Q: A phenylalanine sits on a helix of the target, a primase-like DNA-binding domain-containing protein from Listeria. How does this nanobody meet it?

Target: GLGMPKAVEKASSEYKSEMDVITAFIEDCCDVGEKQEVDVKVLYETYREWAKDNGQYLMSNTKFGKELGLKFEKKKTNSRRKYIGVALNKEYFKINMNF

Starting nanobody: QVQLQESGGGLVQAGGSLRLSCAASGSIDYILAEGWYRQAPGKLRELVAAILHNGDTIYADSVKGRFTISRDNAKNTVYLQMNSLKAEDTAVYYCNALYLAGGRKNDYWGQGTQVTVSS

Predicted structure:
């Protein structure tokens, strides 16, 4: 309902550990759904930019990949690795394309 | 280094159609989105349409239902099919690609192609 906090607000002061930063990133920048997918390198680079912009903990590629792999399956197709079940949302692109 | 080259612009009567093409050359590893912007004299540049890496599309309200963006991955080319053209569509159209590298957002822009819609 209208009175419920948005995803960022649900990730408020109760999410103070560095492990909660993944949840905040997904809530801010991603859509979750069975048909969603995103290139592994694209998602990590987007996370890095988001973390720098928001003063969040900046995980290594290896640590980010392990943490994301607990939430979303990875598949390899044609020498590219993708997370299944997650993609960058349209709002991210509207902001970054000056739309 | 990536270079973008637009083609397909020109003069067309209102109600007519044009198809713009944007061919990319160079090594492209991390393209997040590709799109078309336009700028009429005395106006700000505006996004017309974008196609995202996952295939989703975004359109300006003024062109929805008339313009279609698509991508040919084999040719590394993005198209803008413009139908039912109106005088207000007259502008220079620019191809744009957004990519991430090393934690930085970077844009590539074409030189622009003129579209002129006559009454």
């Amino acid at each position: 309902g209208l009175g419920m906090p948005k995803a960022v607000e649900k990730a408020s002061s109760e999410y103070k550990s560095e492990m909660d930063v993944i949840t905040a990133f997904i809530e801010d920048c991603c859509d979750v759904g069975e048909k969603q997918e995103v290139d592994v390198k694209v998602l990590y680079e987007t996370y890095r930019e988001w973390a720098k912009d928001n003063g969040q903990y900046l995980m290594s590629n290896t640590k980010f990949g392990k943490e994301l792999g607990l939430k979303f399956e990875k598949k390899k197709t044609n020498s590219r690795r993708k997370y299944i079940g997650v993609a960058l949302n349209k709002e991210y692109f509207k902001i970054n394309m000056n739309f | 280094q990536v270079q973008l080259q637009e083609s397909g612009g020109g003069l067309v009567q209102a109600g007519g159609s044009l198809r713009l093409s944007c061919a990319a050359s160079g090594s492209i590893d991390y393209i997040l989105a590709e799109g078309w912007y336009r700028q009429a004299p005395g106006k700000l540049r505006e996004l017309v349409a974008a196609i995202l890496h996952n295939g989703d599309t975004i359109y300006a309200d003024s062109v929805k239902g008339r313009f279609t963006i698509s991508r040919d991955n084999a040719k590394n080319t993005v198209y803008l099919q413009m139908n039912s053209l109106k005088a207000e569509d007259t502008a220079v159209y620019y191809c744009n690609a957004l990519y991430l590298a090393g934690g930085r957002k970077n844009d590539y822009w074409g030189q622009g192609t003129q579209v002129t819609v006559s009454s």

A: That is Phe93, contacted by the binder's Leu32 and Ala33 in CDR1 and Leu52 in CDR2, while CDR3 lies against a neighbouring acidic stretch of helix. Numbering is sequential along each chain. Every structure and binding outcome here is computed, not measured.

Q: What does p.Leu100Ile in CDR3 do?

A: It comes out ahead in the prediction and becomes the running best. Leucine lies against the target's Glu45 and Thr46; isoleucine also reaches Glu49, so its earlier branch may suit this helix surface. Elsewhere, binder Asp29 gains a salt bridge to target Lys41, and binder His53 a hydrogen bond to target Asp39.

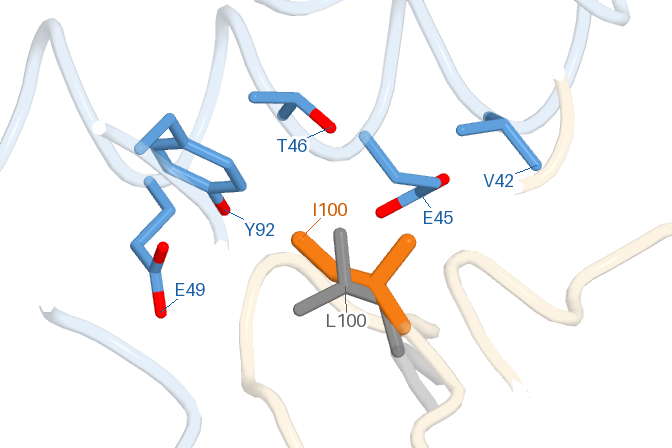
The change p.Leu100Ile, old side chain gray and new orange, with target residues including Glu45, Thr46 and Glu49 in blue. The close-ups each come from a single predicted structure, whose polar contacts are dashed; some don't hold up in repeat predictions, and the text doesn't count them.

Q: And p.Ile58Tyr in CDR2?

A: It is predicted to bind much more weakly. Isoleucine rests against the target's Lys90, Lys94 and Phe99, whereas the tyrosine candidate cannot be placed reliably. The ring may be too bulky there.

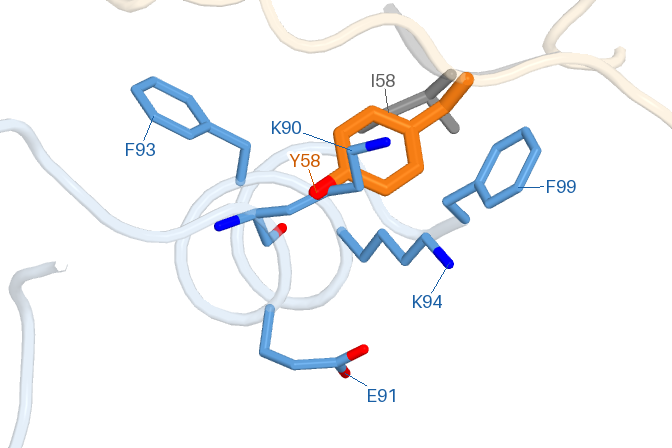
The p.Ile58Tyr candidate laid onto the earlier pose, near target Lys90, Lys94 and Phe99.

Q: What about p.Ile58Gln?

A: A large predicted loss, again without a dependable placement. A polar amide is probably a poor substitute for hydrocarbon beside the target's Phe99 ring and lysine stems.

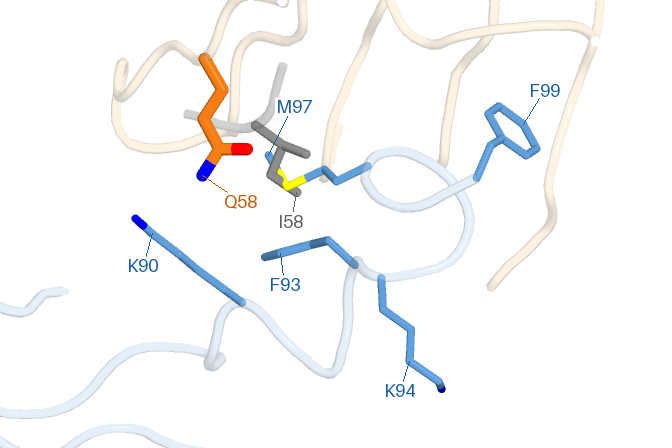
The change p.Ile58Gln near target Lys90, Lys94 and Phe99.

Q: How do p.His53Tyr and p.Thr57Ser fare together in CDR2?

A: The modelled interaction gets stronger, and both join the running best. Histidine contacts the target's Val38 and Asp39. Tyrosine gives up Asp39 but lies against Val38, Leu88 and Phe93, hydrogen bonding to Leu88's backbone. Ser57 loses threonine's backbone hydrogen bond to target Lys90 and makes no lasting contact. Tyrosine looks the likelier contributor, but neither change is tested alone.

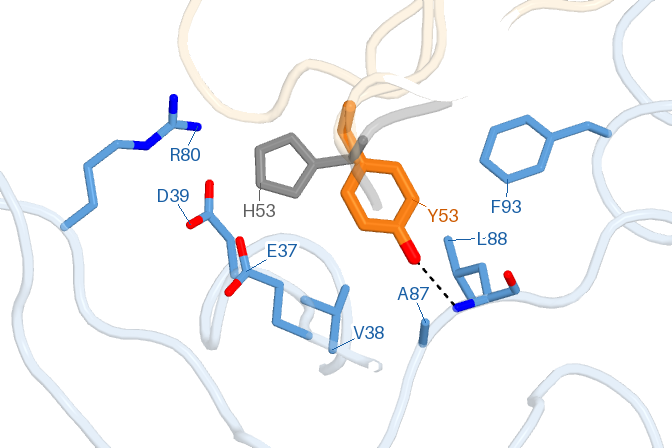
The change p.His53Tyr among target Val38, Asp39, Leu88 and Phe93.

Q: What happens with p.Leu52Met in CDR2?

A: It falls behind the running best in the prediction. Methionine keeps leucine's contact with target Phe93 and adds Lys90, so the contacts leave the loss unexplained.

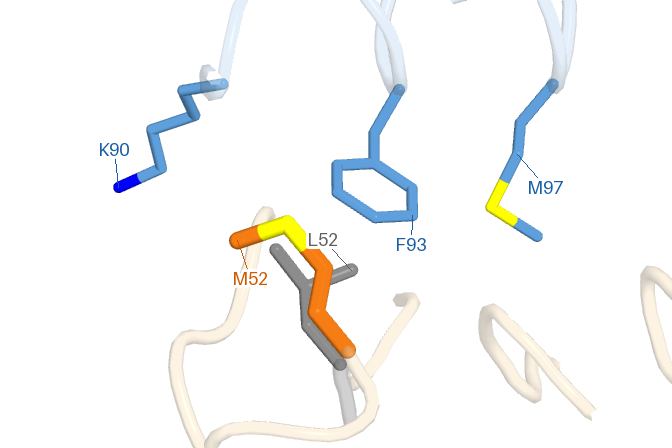
The change p.Leu52Met beside target Lys90 and Phe93.

Q: And p.Leu32Phe in CDR1 with p.Ile100Val?

A: The modelled interaction gets much weaker. Phe32 keeps the target's Phe93 but trades Tyr92 for Leu88. Val100 keeps Val42 and meets Phe93, but loses isoleucine's contacts with Glu45, Thr46 and Glu49. A larger residue at one position and a smaller one at the other may shift the binder, though their effects cannot be separated.

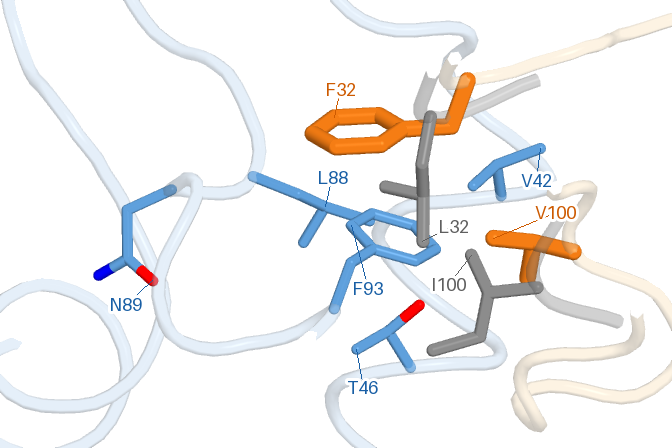
The changes p.Leu32Phe and p.Ile100Val near target Val42, Leu88 and Phe93, with the old binder laid onto the new pose.

Q: What does p.Arg104Tyr in CDR3 do?

A: It is predicted to bind more weakly. Arginine only grazes the target's Glu49 here, and tyrosine just brushes Glu49 and Lys52. Those contacts say little, but removing a positive charge near an acidic patch may be the cost.

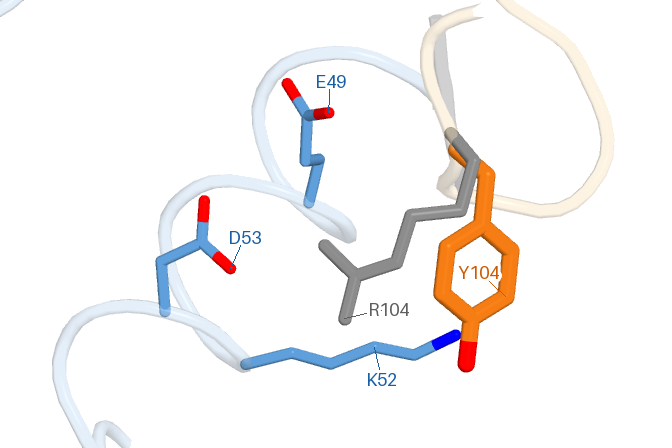
The change p.Arg104Tyr near target Glu49, Lys52 and Asp53.

Q: How about p.Tyr53Trp?

A: It comes out far behind in the prediction, with no trustworthy binding arrangement. Tryptophan is bulkier and lacks tyrosine's hydroxyl, so it may neither fit among the target's Val38, Leu88 and Phe93 nor reproduce the bond to Leu88's backbone.

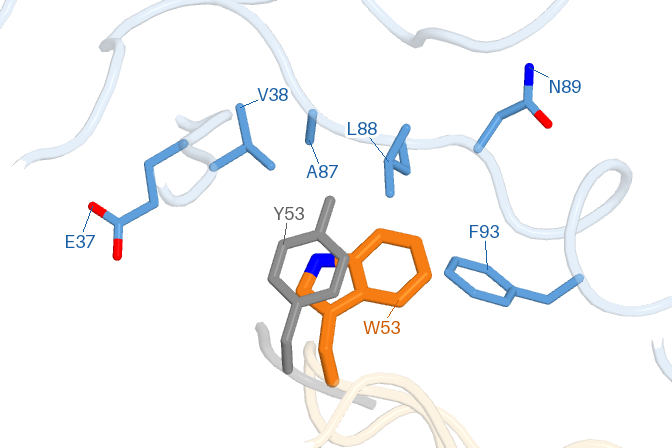
The change p.Tyr53Trp among target Val38, Leu88 and Phe93.

Q: And p.Ile58Leu?

A: A predicted gain, carried forward into the running best. Isoleucine by now contacts only the target's Phe99, while leucine reaches Lys90 too. Binder Tyr53 also gains a hydrogen bond to the backbone of target Glu37. Leucine keeps the size and nonpolar character that tyrosine and glutamine alter, and its shape seems to fit better.

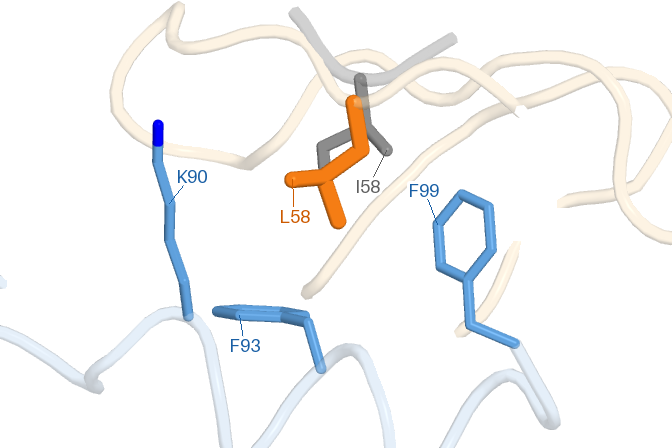
The change p.Ile58Leu beside target Lys90, Phe93 and Phe99.

Q: What comes of p.Leu52Met with p.Lys105Thr in CDR3?

A: The pair is predicted to bind far more weakly. Position 52 still contacts the target's Phe93. Lys105 forms a salt bridge and a backbone hydrogen bond with target Glu49 and hydrogen bonds to Asn96, whereas short, neutral threonine merely rests against Glu49. Those lost bonds could matter, but methionine may be costly itself.

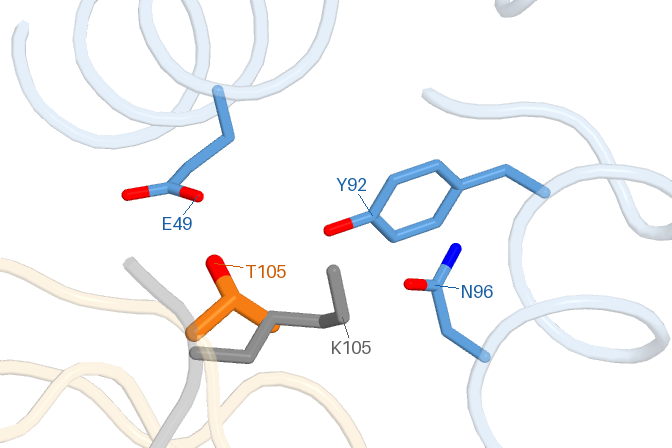
The change p.Lys105Thr near target Glu49, Tyr92 and Asn96.

Q: And p.Arg104Tyr with p.Lys105Thr?

A: The modelled interaction weakens. In the current running best, Arg104 forms salt bridges with the target's Glu49 and Asp53; tyrosine only skims Glu49 and Lys52. Thr105 hydrogen bonds to Glu49 but loses lysine's salt bridge and its hold on Asn96. Neutral side chains seem a poorer match for this acidic surface.

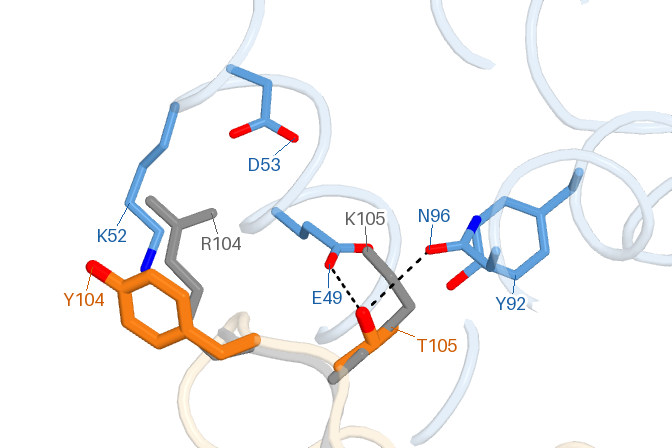
The changes p.Arg104Tyr and p.Lys105Thr near target Glu49, Asp53 and Asn96.

Q: What does p.Tyr30Ser in CDR1 do?

A: It brings a large predicted loss. Tyrosine lies against the target's Lys41 and Glu45, while serine offers just a hydrogen bond to Glu45. Binder Leu32 also loses target Phe93, and binder Tyr53 its bond to target Glu37, suggesting that the ring helps seat the neighbouring loops.

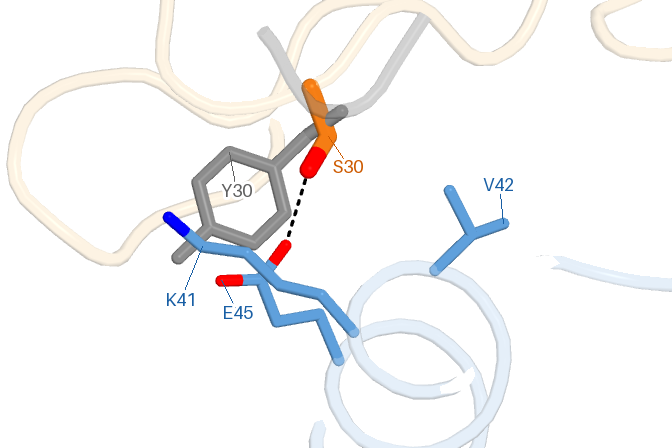
The change p.Tyr30Ser beside target Lys41, Val42 and Glu45.

Q: And p.Tyr30Ser combined with p.Lys105Thr?

A: This candidate lands far behind in the prediction. Ser30 makes only glancing contact with the target's Lys41 and Val42, and Thr105 with Glu45 and Glu49, replacing tyrosine's packing and lysine's bonds. Binder Leu32 loses target Tyr92 and Phe93. Serine alone already gives a large loss, so threonine's share is unclear.

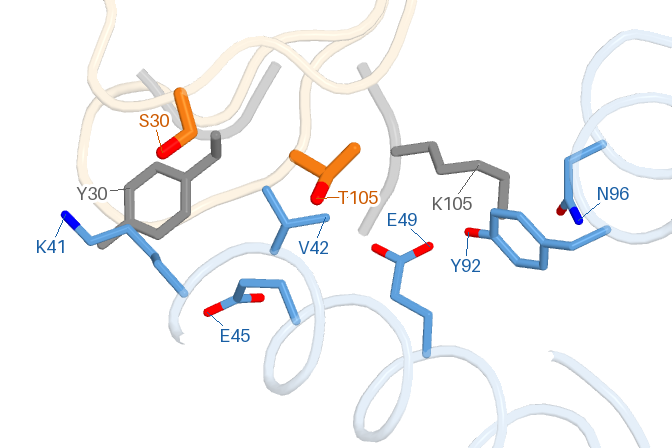
The changes p.Tyr30Ser and p.Lys105Thr near target Lys41, Glu45, Glu49 and Asn96.

Q: How does p.Leu52Met fare alone, now that position 58 is leucine?

A: The modelled interaction gets much weaker. Both residues contact the target's Phe93, so the contacts offer no reason, though methionine's greater flexibility may be a cost. This also means its earlier pairing with Thr105 cannot be blamed on threonine alone.

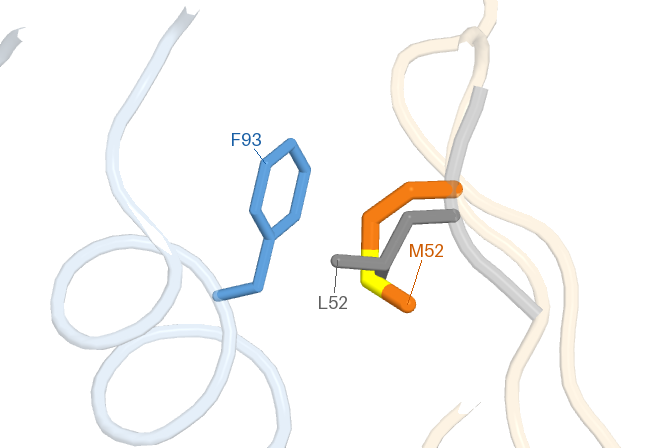
The change p.Leu52Met beside target Phe93.

Q: And p.Arg104Tyr alone on this running best?

A: It is predicted to bind much more weakly. Arginine's salt bridges to the target's Glu49 and Asp53 give way to faint contact with Glu49 and Lys52. Having those bridges to lose may explain why it costs more than on the earlier design, but the contacts do not settle why the pairing with Thr105 costs less.

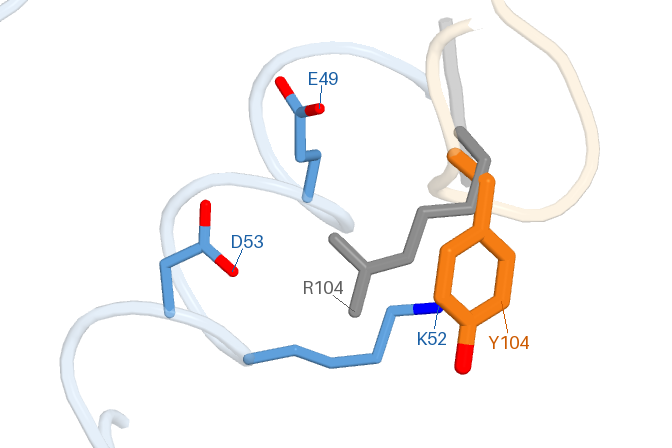
The change p.Arg104Tyr near target Glu49, Lys52 and Asp53.

Q: What about p.Leu52Ile?

A: It comes out behind in the prediction. Isoleucine keeps the contact with target Phe93, but binder Tyr53 loses its hydrogen bond to the backbone of target Glu37. Branching nearer the backbone may nudge that neighbour.

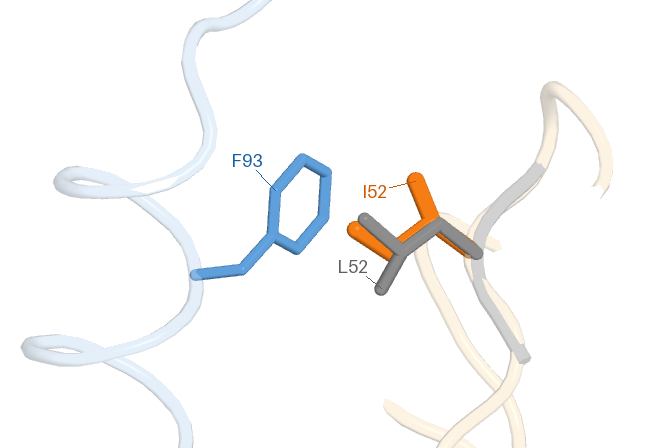
The change p.Leu52Ile beside target Phe93.

Q: And p.Ile100Asn?

A: The predicted loss is large. Isoleucine spans the target's Val42, Glu45, Thr46 and Glu49, while asparagine retains only Glu45. Despite the charges nearby, this spot seems to need hydrocarbon against valine, threonine and the glutamate stems.

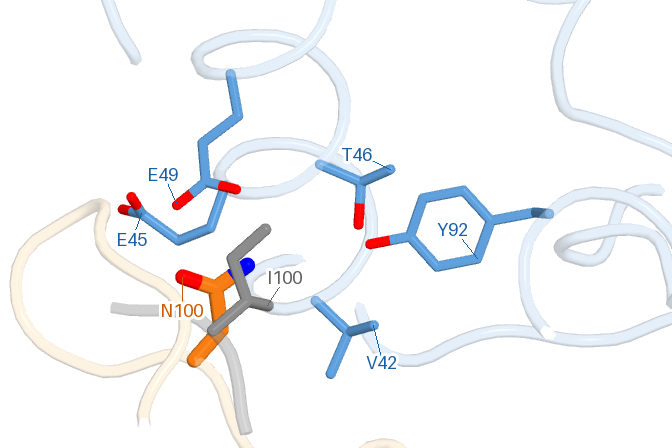
The change p.Ile100Asn near target Val42, Glu45, Thr46 and Glu49.

Q: Which design is best overall?

A: The one carrying p.His53Tyr, p.Thr57Ser, p.Ile58Leu and p.Leu100Ile. It comes out far ahead of the start in the prediction, with moderate confidence in its modelled interface.

Its sequence: QVQLQESGGGLVQAGGSLRLSCAASGSIDYILAEGWYRQAPGKLRELVAAILYNGDSLYADSVKGRFTISRDNAKNTVYLQMNSLKAEDTAVYYCNALYIAGGRKNDYWGQGTQVTVSS

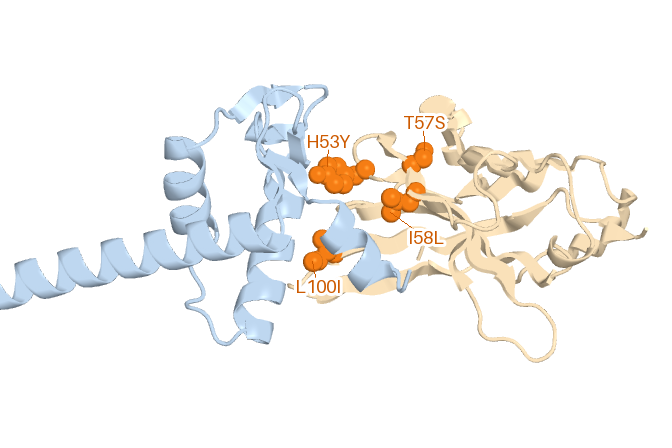
The whole final complex, target pale blue and binder pale orange, with side chains that differ from the start as orange spheres.

Q: What does this target want from a binder?

A: The predictions favor close-fitting, largely nonpolar side chains around the target's Phe93 and Phe99: leucine at binder positions 52 and 58, and tyrosine at 53, which also bonds to the backbone of target Glu37 and Leu88. Binder Leu32 contacts target Tyr92 and Phe93, though it is never changed alone. Binder Ala33, Tyr37, Leu47 and Ala50 surround target Met97 and remain untested.

Along the acidic helix, the predictions favor binder Tyr30 against target Lys41 and Glu45, binder Ile100 across the surface from target Val42 to Glu49, and binder Arg104 paired with target Glu49 and Asp53. Binder Lys105 bridges target Glu49 and Asn96 and looks worth keeping, although it is only replaced alongside other changes.

They argue against extra bulk at binder positions 53 and 58, polar amides at 58 and 100, serine at 30, and tyrosine in place of the charge at 104. At 52, even similar nonpolar substitutes are predicted to weaken binding.